Side-chain edits to an antibody Fv against an Enterococcus plasmid replication protein

The target is a plasmid replication protein from Enterococcus, possibly a single domain of it. The site is a patch of helices and adjoining loops, with nonpolar side chains lying beside charged ones. All structures and binding outcomes here are computational estimates, and none has been measured.

Target sequence: MTTDRQPKEMLTVKELAEFFGISRQAMRKHVDNLEPTYLAKNSQGYKTVLWSGVVHLADKLGRPELLEAFEIPDTASYDSIETKLFAQLQQKDAQIEQLQSLLAQQQKLLDQQQQLTLQANKQILLLTPQERLSDDLNK

Starting design: VH: EVQLQESGPSLVKPSQTLSLTCSVTGDSRRYQNWNWIRKFPGNKLEYMGYILDNIVIEYNPSLKSRISITRDTSKNQYYLQLNSVTTEDTATYYCARMNRRTDENYWGQGTTLTVSS VL: DVLMTQTPLSLPVSLGDQASISCRSSQSVLNYYGEYQLEWYLQKPGQSPKLLIYKNSERASGVPDRFSGSGSGTDFTLKISRVEAEDLGVYYCFQRAHDPFTFGAGTKLELK

Folding the sequences together gives this model.
Amino acid sequence: MTTDRQPKEMLTVKELAEFFGISRQAMRKHVDNLEPTYLAKNSQGYKTVLWSGVVHLADKLGRPELLEAFEIPDTASYDSIETKLFAQLQQKDAQIEQLQSLLAQQQKLLDQQQQLTLQANKQILLLTPQERLSDDLNK
Amino acid sequence: EVQLQESGPSLVKPSQTLSLTCSVTGDSRRYQNWNWIRKFPGNKLEYMGYILDNIVIEYNPSLKSRISITRDTSKNQYYLQLNSVTTEDTATYYCARMNRRTDENYWGQGTTLTVSS
Amino acid sequence: DVLMTQTPLSLPVSLGDQASISCRSSQSVLNYYGEYQLEWYLQKPGQSPKLLIYKNSERASGVPDRFSGSGSGTDFTLKISRVEAEDLGVYYCFQRAHDPFTFGAGTKLELK
């Protein structure tokens, strides 16, 4: 008899680790590398992985047999507008953090360039005393 | 036994969309990854992308703006669509099923597509 | 992208020779289980590619034992102990550890 199981909407890192039979630390590494479209949060605020992400992980880990007992979900039923918008918001948050980091790096490099410019200008002034004397003679 | 067969036109004009079909017989397993690969003149192989039952679709980033891989579950067929083709898309196109951890490896016969005016 | 560098690109041989083909990856191709996601394919004229070796060192079903794969780290080798006429064609290494999956440029095994 078929033992077809219904896929879960999402799983936590703990549930994924148990499902795949690996440590939570290892599974967290895999989940951290997932595209945001595979990620969500449950009602308690814990990071979760949507069923599409579970399928993606099973493929990447070479374990497609773990899914054979599960029915293929109707993607319209599992990919609601709210779920897609939440994934986009998480992606935008990550992009904002990356842009903020790059901006900080650029500000640091600008500060360093200004210091080098100041040092170069000080050296020019020490090498050209004629300009200072010329300014004094121009009343 | 799993068998794959590519079908589609042998000639497409530049700027058009190429469309190929992979028909699969002898397998009804779920959550299997079905791949498209092409071989250019000069024997270079390029991996194009895969589909897992309309759940996961991954494309080679070099093709991401032009490629679409889809499935018709009722016909056990997989489709490749490549938009805005140029003569550089002339190649032999293969569909394939591969397994990451076993020697399970099935390829279609390949279909040669020429892009020319 | 992981670059797969094959050498040589052309390998002329006489029947009965030993042949050796090298493949170097630009990154590790190990999976979580410590298995190399590295495969060797042979494509003969007019045929689809045929899997010879998977996980670096495992022969696929029906592949003669004169084919062997070896290597570690990022350096991999396919050896053919005694080349037969049916072995002529283009050999490819292939990695499936990182997206996008990538092939080497191929090594044409041909008669002198």

Numbering is sequential along each chain. Binder residues are labelled VH or VL, and unlabelled residues belong to the target.

Round 1. With serine in place of VH Arg29, the binder's predicted hold on the target is far weaker. This CDR-H1 arginine only grazes target Glu68, and the variant cannot be placed reliably. Lost charge attraction may contribute, but so faint a contact hardly explains the drop.

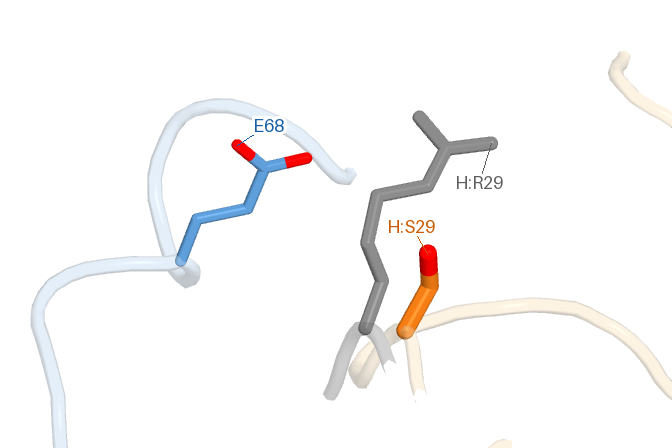
Serine (orange) in place of VH Arg29 (gray), overlaid on the earlier pose near target Glu68 (blue). Dashes in these pictures mark polar contacts in a single prediction; some don't hold up in repeat predictions, and the text doesn't count them.

Round 2. Glutamate in place of VH Tyr50 gives a far weaker predicted binder than the best design so far. The CDR-H2 tyrosine hydrogen-bonds to target Asp59, whereas the variant finds no dependable pose. A carboxylate here would plausibly repel that aspartate.

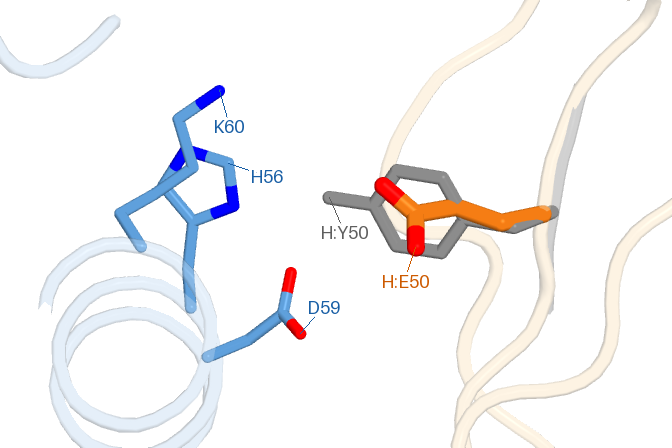
Glutamate in place of VH Tyr50, overlaid on the earlier pose with target His56, Asp59 and Lys60.

Round 3. Threonine in place of VH Glu58, tyrosine in place of VH Arg100 and phenylalanine in place of VL Tyr33 greatly reduce predicted binding. VH Glu58 hydrogen-bonds to target Tyr38, VH Arg100 in CDR-H3 forms a salt bridge with Asp59, and VL Tyr33 hydrogen-bonds to Arg63. The variant's placement is uncertain, and with three polar contacts at stake no single edit can be blamed.

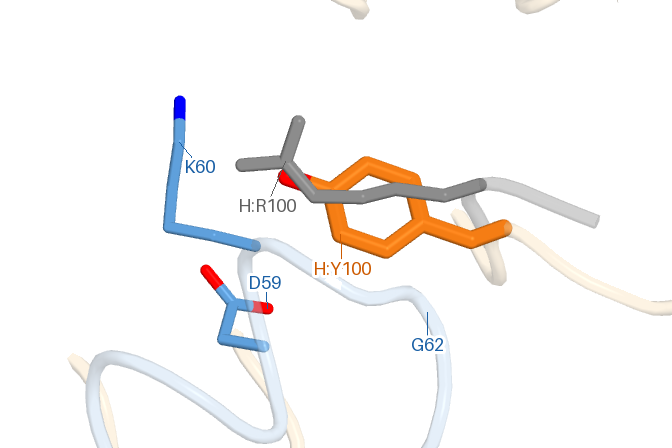
Tyrosine in place of VH Arg100, with target Asp59, Lys60 and Gly62.

Round 4. Tryptophan in place of VH Tyr31, aspartate in place of VH Tyr50 and leucine in place of VH Ile55 mark a large predicted regression. VH Tyr31 lies against target Val55, Leu67, Phe70 and Ile72, hydrogen-bonding to Trp51 and the Glu71 backbone. VH Ile55 covers Ser52, Val55, Ile72 and Pro73. No reliable pose emerges. Tryptophan may crowd its niche, and aspartate again puts an acid near Asp59.

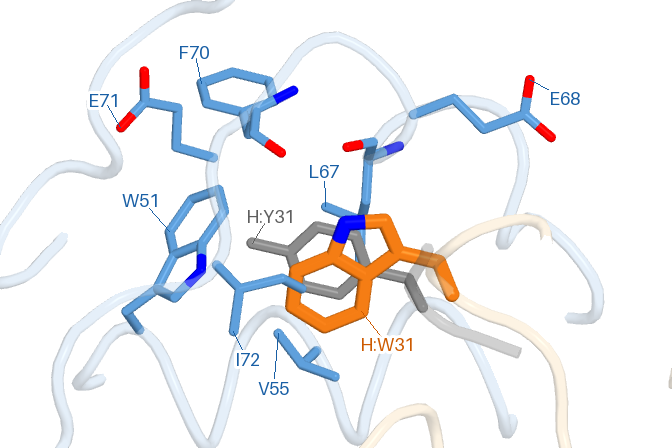
Tryptophan in place of VH Tyr31, overlaid on the earlier pose with target Trp51, Val55, Leu67, Phe70 and Ile72.

Round 5. With tyrosine in place of VH Arg100 and phenylalanine in place of both VL Tyr32 and VL Tyr33, predicted affinity sinks far below the best design so far. VL Tyr32 in CDR-L1 rests on target Ile22 and Ala26. As in round 3, the groups that bond to Asp59 and Arg63 are removed and the pose is unresolved, which casts suspicion on the two shared edits without separating them.

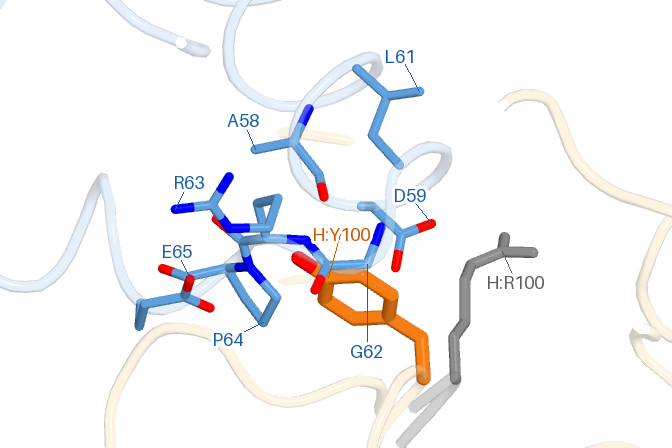
Tyrosine in place of VH Arg100, overlaid on the earlier pose with target Asp59, Gly62 and Arg63.

Round 6. Glutamine in place of VH Tyr31 makes a far worse binder in the prediction, with no settled pose. Glutamine can form hydrogen bonds, but probably cannot replace the ring's broad contact with target Val55, Leu67, Phe70 and Ile72.

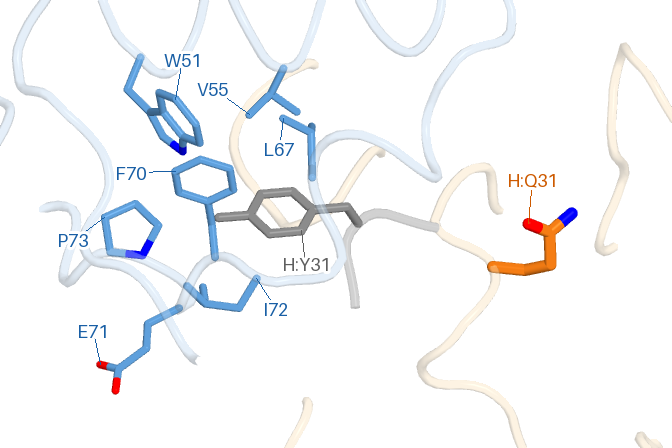
Glutamine in place of VH Tyr31, overlaid on the earlier pose with target Trp51, Val55, Leu67 and Phe70.

Round 7. With asparagine in place of VL Phe101, the predicted hold is far stronger, and this edit is carried forward. Neither side chain at this CDR-L3 position touches the target steadily. Elsewhere, VH Arg30 gains contact with target Glu68 and Phe70 and a further backbone hydrogen bond, while VH Tyr50 loses its bond to Asp59 and VH Ile55 leaves Ile72. The benefit appears indirect, perhaps through loop positioning; the contacts do not establish its cause.

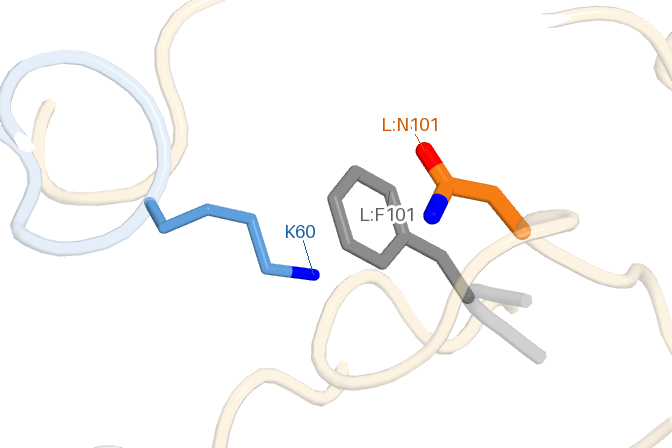
Asparagine in place of VL Phe101, with target Lys60.

Round 8. Isoleucine in place of VH Leu52 gives a weaker predicted binder than the best design so far. Both residues touch target Val55 and Asp59, but the pose shifts. VH Tyr50 gains a hydrogen bond to His56, while VH Arg30 loses its salt bridge to Asp4 and its hydrogen bonds with Glu68. Branching nearer the backbone may alter how the binder sits.

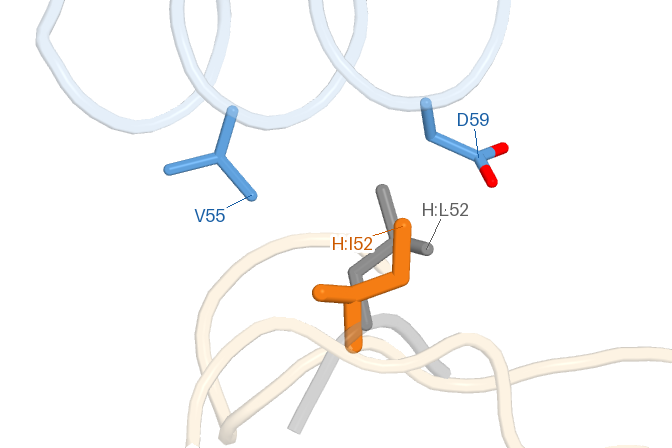
Isoleucine in place of VH Leu52, with the old binder overlaid on the new pose beside target Val55 and Asp59.

Round 9. Aspartate in place of VH Asn33, asparagine in place of VH Arg101 and arginine in place of VL Tyr32 sharply reduce predicted binding. VH Asn33 hydrogen-bonds to target Asp59, VH Arg101 lies against Gly62, and VL Tyr32 by now rests on His30 and Leu61. The variant has no trustworthy pose. An acid facing Asp59 is one plausible cause, although untested alone.

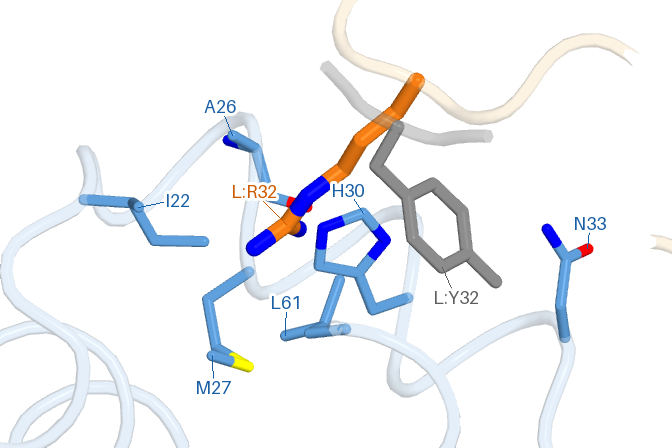
Arginine in place of VL Tyr32, overlaid on the earlier pose with target Ala26, His30 and Leu61.

Round 10. Aspartate in place of VH Asn33, tyrosine in place of VH Arg100 and aspartate in place of VH Arg101 amount to a large predicted regression, with placement again uncertain. An acid at VH position 101 might suit nearby target Arg63. However, Asp59 loses its salt-bridge partner and acquires an acidic neighbour, which could outweigh any benefit.

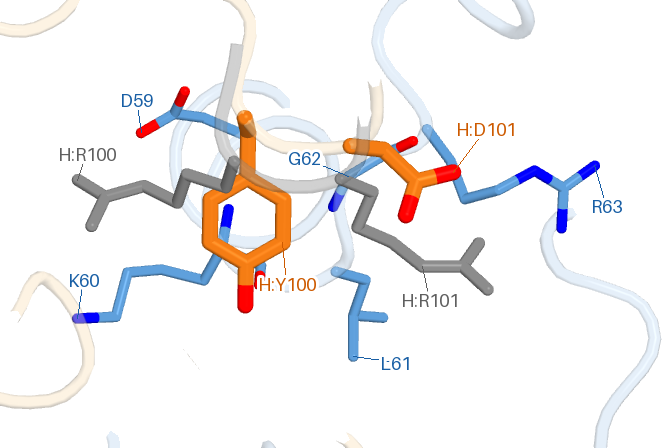
Tyrosine in place of VH Arg100 and aspartate in place of VH Arg101, overlaid on the earlier pose with target Asp59 through Arg63.

Round 11. With phenylalanine in place of VH Tyr31, isoleucine in place of VH Leu52 and glutamine in place of VL Tyr32, computed affinity falls far below the best design so far. No dependable pose is found. Phenylalanine keeps the ring but lacks the hydroxyl available for bonding to the target. Its cost is unclear, since the isoleucine is unfavorable alone and the ring against target His30 and Leu61 is also removed.

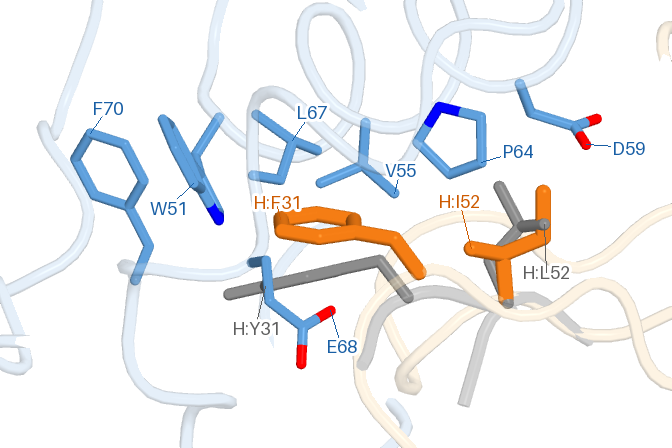
Phenylalanine in place of VH Tyr31 and isoleucine in place of VH Leu52, overlaid on the earlier pose with target Trp51, Val55, Asp59 and Phe70.

Round 12. Glycine in place of VH Tyr31 is modelled as a far worse binder and cannot be positioned reliably. Removing the side chain presumably leaves the nonpolar patch around target Leu67 and Phe70 uncovered and makes CDR-H1 more flexible.

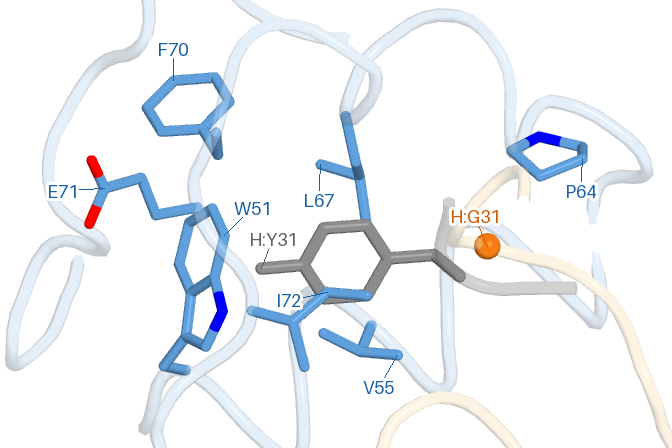
Glycine in place of VH Tyr31, overlaid on the earlier pose with target Trp51, Leu67, Phe70 and Ile72.

Round 13. With leucine in place of VH Tyr31, alanine in place of VH Asn33 and lysine in place of VL Tyr32, the predicted hold is far weaker and the pose unresolved. Leucine and alanine cannot supply side-chain hydrogen bonds to target Trp51 and Asp59, and lysine brings charge toward Leu61. Any of these could contribute.

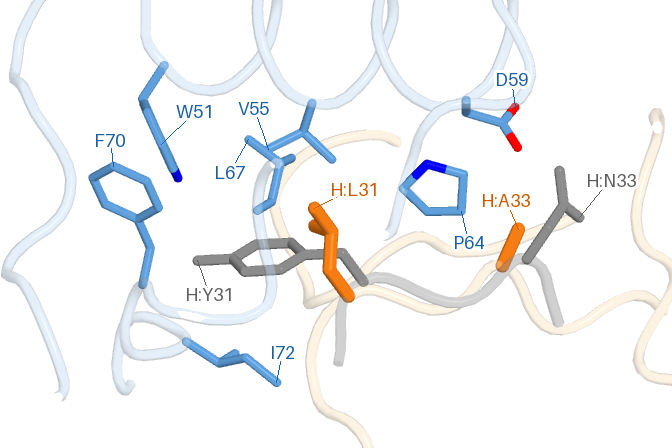
Leucine in place of VH Tyr31 and alanine in place of VH Asn33, overlaid on the earlier pose with target Trp51, Val55, Asp59 and Phe70.

Round 14. Leucine in place of VH Arg30, phenylalanine in place of VH Arg101 and serine in place of VL Tyr32 give a far weaker predicted binder. VH Arg30 pairs with target Asp4 and bonds to the Glu68 and Phe70 backbones. Contacts at Gly62, His30 and Leu61 are also at stake, and without a credible pose the loss cannot be apportioned.

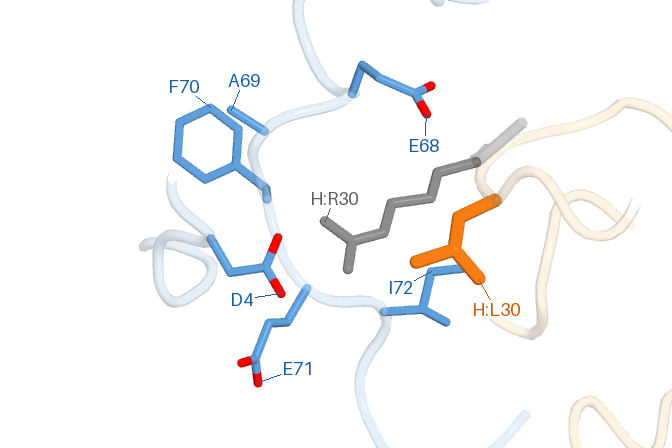
Leucine in place of VH Arg30, overlaid on the earlier pose with target Asp4, Glu68, Phe70 and Ile72.

Round 15. Leucine in place of VH Tyr50, tyrosine in place of VH Arg101 and glutamine in place of VL His98 greatly reduce predicted binding. VH Tyr101 still touches target Gly62 and removes a positive charge near Arg63. The other two positions lose faint contacts, with His56 and Asp59 and with Lys60, respectively. VH Ile55 regains Ile72 and VH Glu58 bonds to His56, but VH Arg30 loses the contacts gained in round 7. These modest changes do not clearly explain the drop.

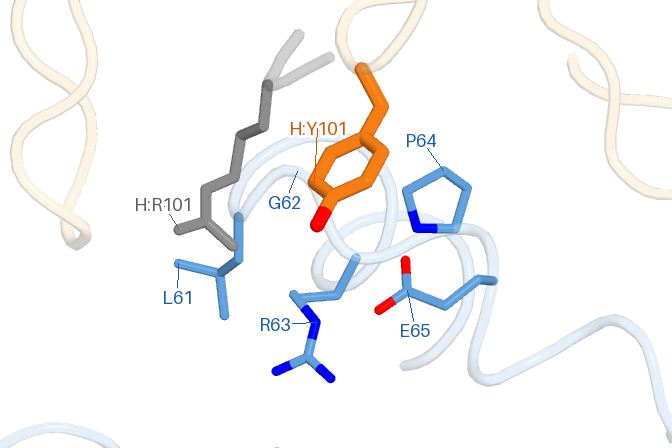
Tyrosine in place of VH Arg101, with target Leu61, Gly62 and Arg63.

Round 16. Valine in place of VH Arg30, lysine in place of VH Asn33 and threonine in place of VH Ile51 mark a predicted improvement, and all are carried forward. VH Lys33 turns a hydrogen bond with target Asp59 into a salt bridge. VH Val30 keeps only the Ile72 contact, and VH position 51 has no steady contact either way. VH Tyr31 gains contact with Glu71, VH Gln32 bonds to Glu68 and VH Asn54 to the Ala76 backbone, while contacts with Tyr38 and Thr75 disappear. The salt bridge is an attractive explanation, but no variant isolates it. The arginine at VH position 30 is evidently dispensable in this combination.

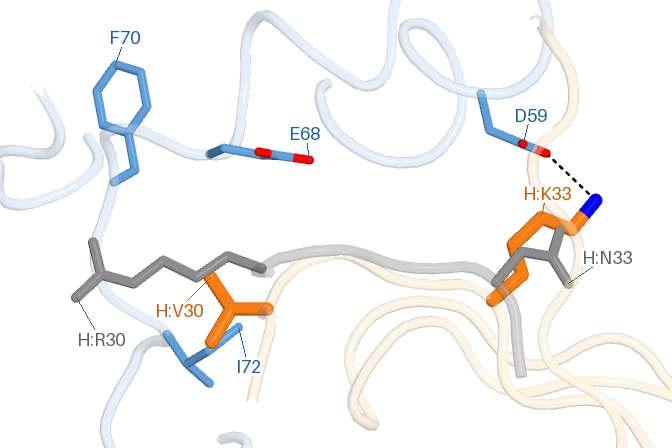
Valine in place of VH Arg30 and lysine in place of VH Asn33, with the old binder overlaid on the new pose beside target Asp59, Glu68, Phe70 and Ile72.

The best design overall carries VL Asn101 with VH Val30, Lys33 and Thr51. It is predicted to bind far better than the start, with moderate confidence in its interface.

Final design: VH: EVQLQESGPSLVKPSQTLSLTCSVTGDSRVYQKWNWIRKFPGNKLEYMGYTLDNIVIEYNPSLKSRISITRDTSKNQYYLQLNSVTTEDTATYYCARMNRRTDENYWGQGTTLTVSS VL: DVLMTQTPLSLPVSLGDQASISCRSSQSVLNYYGEYQLEWYLQKPGQSPKLLIYKNSERASGVPDRFSGSGSGTDFTLKISRVEAEDLGVYYCFQRAHDPNTFGAGTKLELK

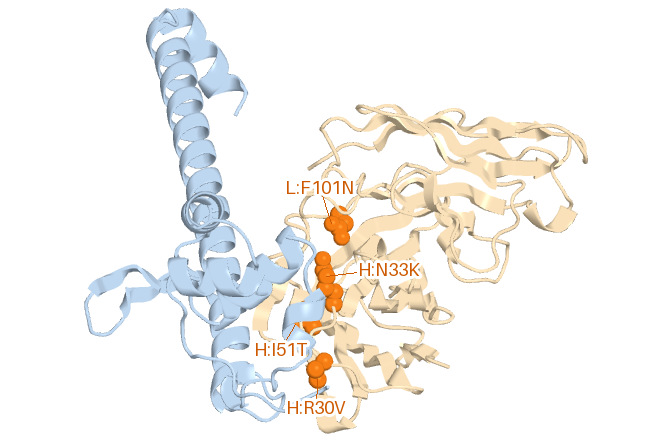
The final complex, with the target pale blue, the binder pale orange and side chains differing from the start as orange spheres.

The predictions favor tyrosine at VH position 31, combining a ring for the target's nonpolar patch with hydrogen bonding at its edge; every replacement fares far worse, though only glutamine and glycine are tested alone. Beside it, they favor leucine over isoleucine at VH position 52, with VH Ile55 and Val56 also covering target Val55. Asp59 appears to suit basic or hydrogen-donating partners, here VH Lys33 and Arg100, and acids at VH positions 33 and 50 are best avoided. VH Arg29, which finally pairs with Glu68, is worth keeping, as is VL Asp99 opposite Lys60. More tentatively, since they change only in combination, the predictions favor retaining VH Arg101 against Gly62 and VL Tyr32 and Tyr33 against Leu61. Away from direct contact, they strongly favor asparagine over phenylalanine at VL position 101.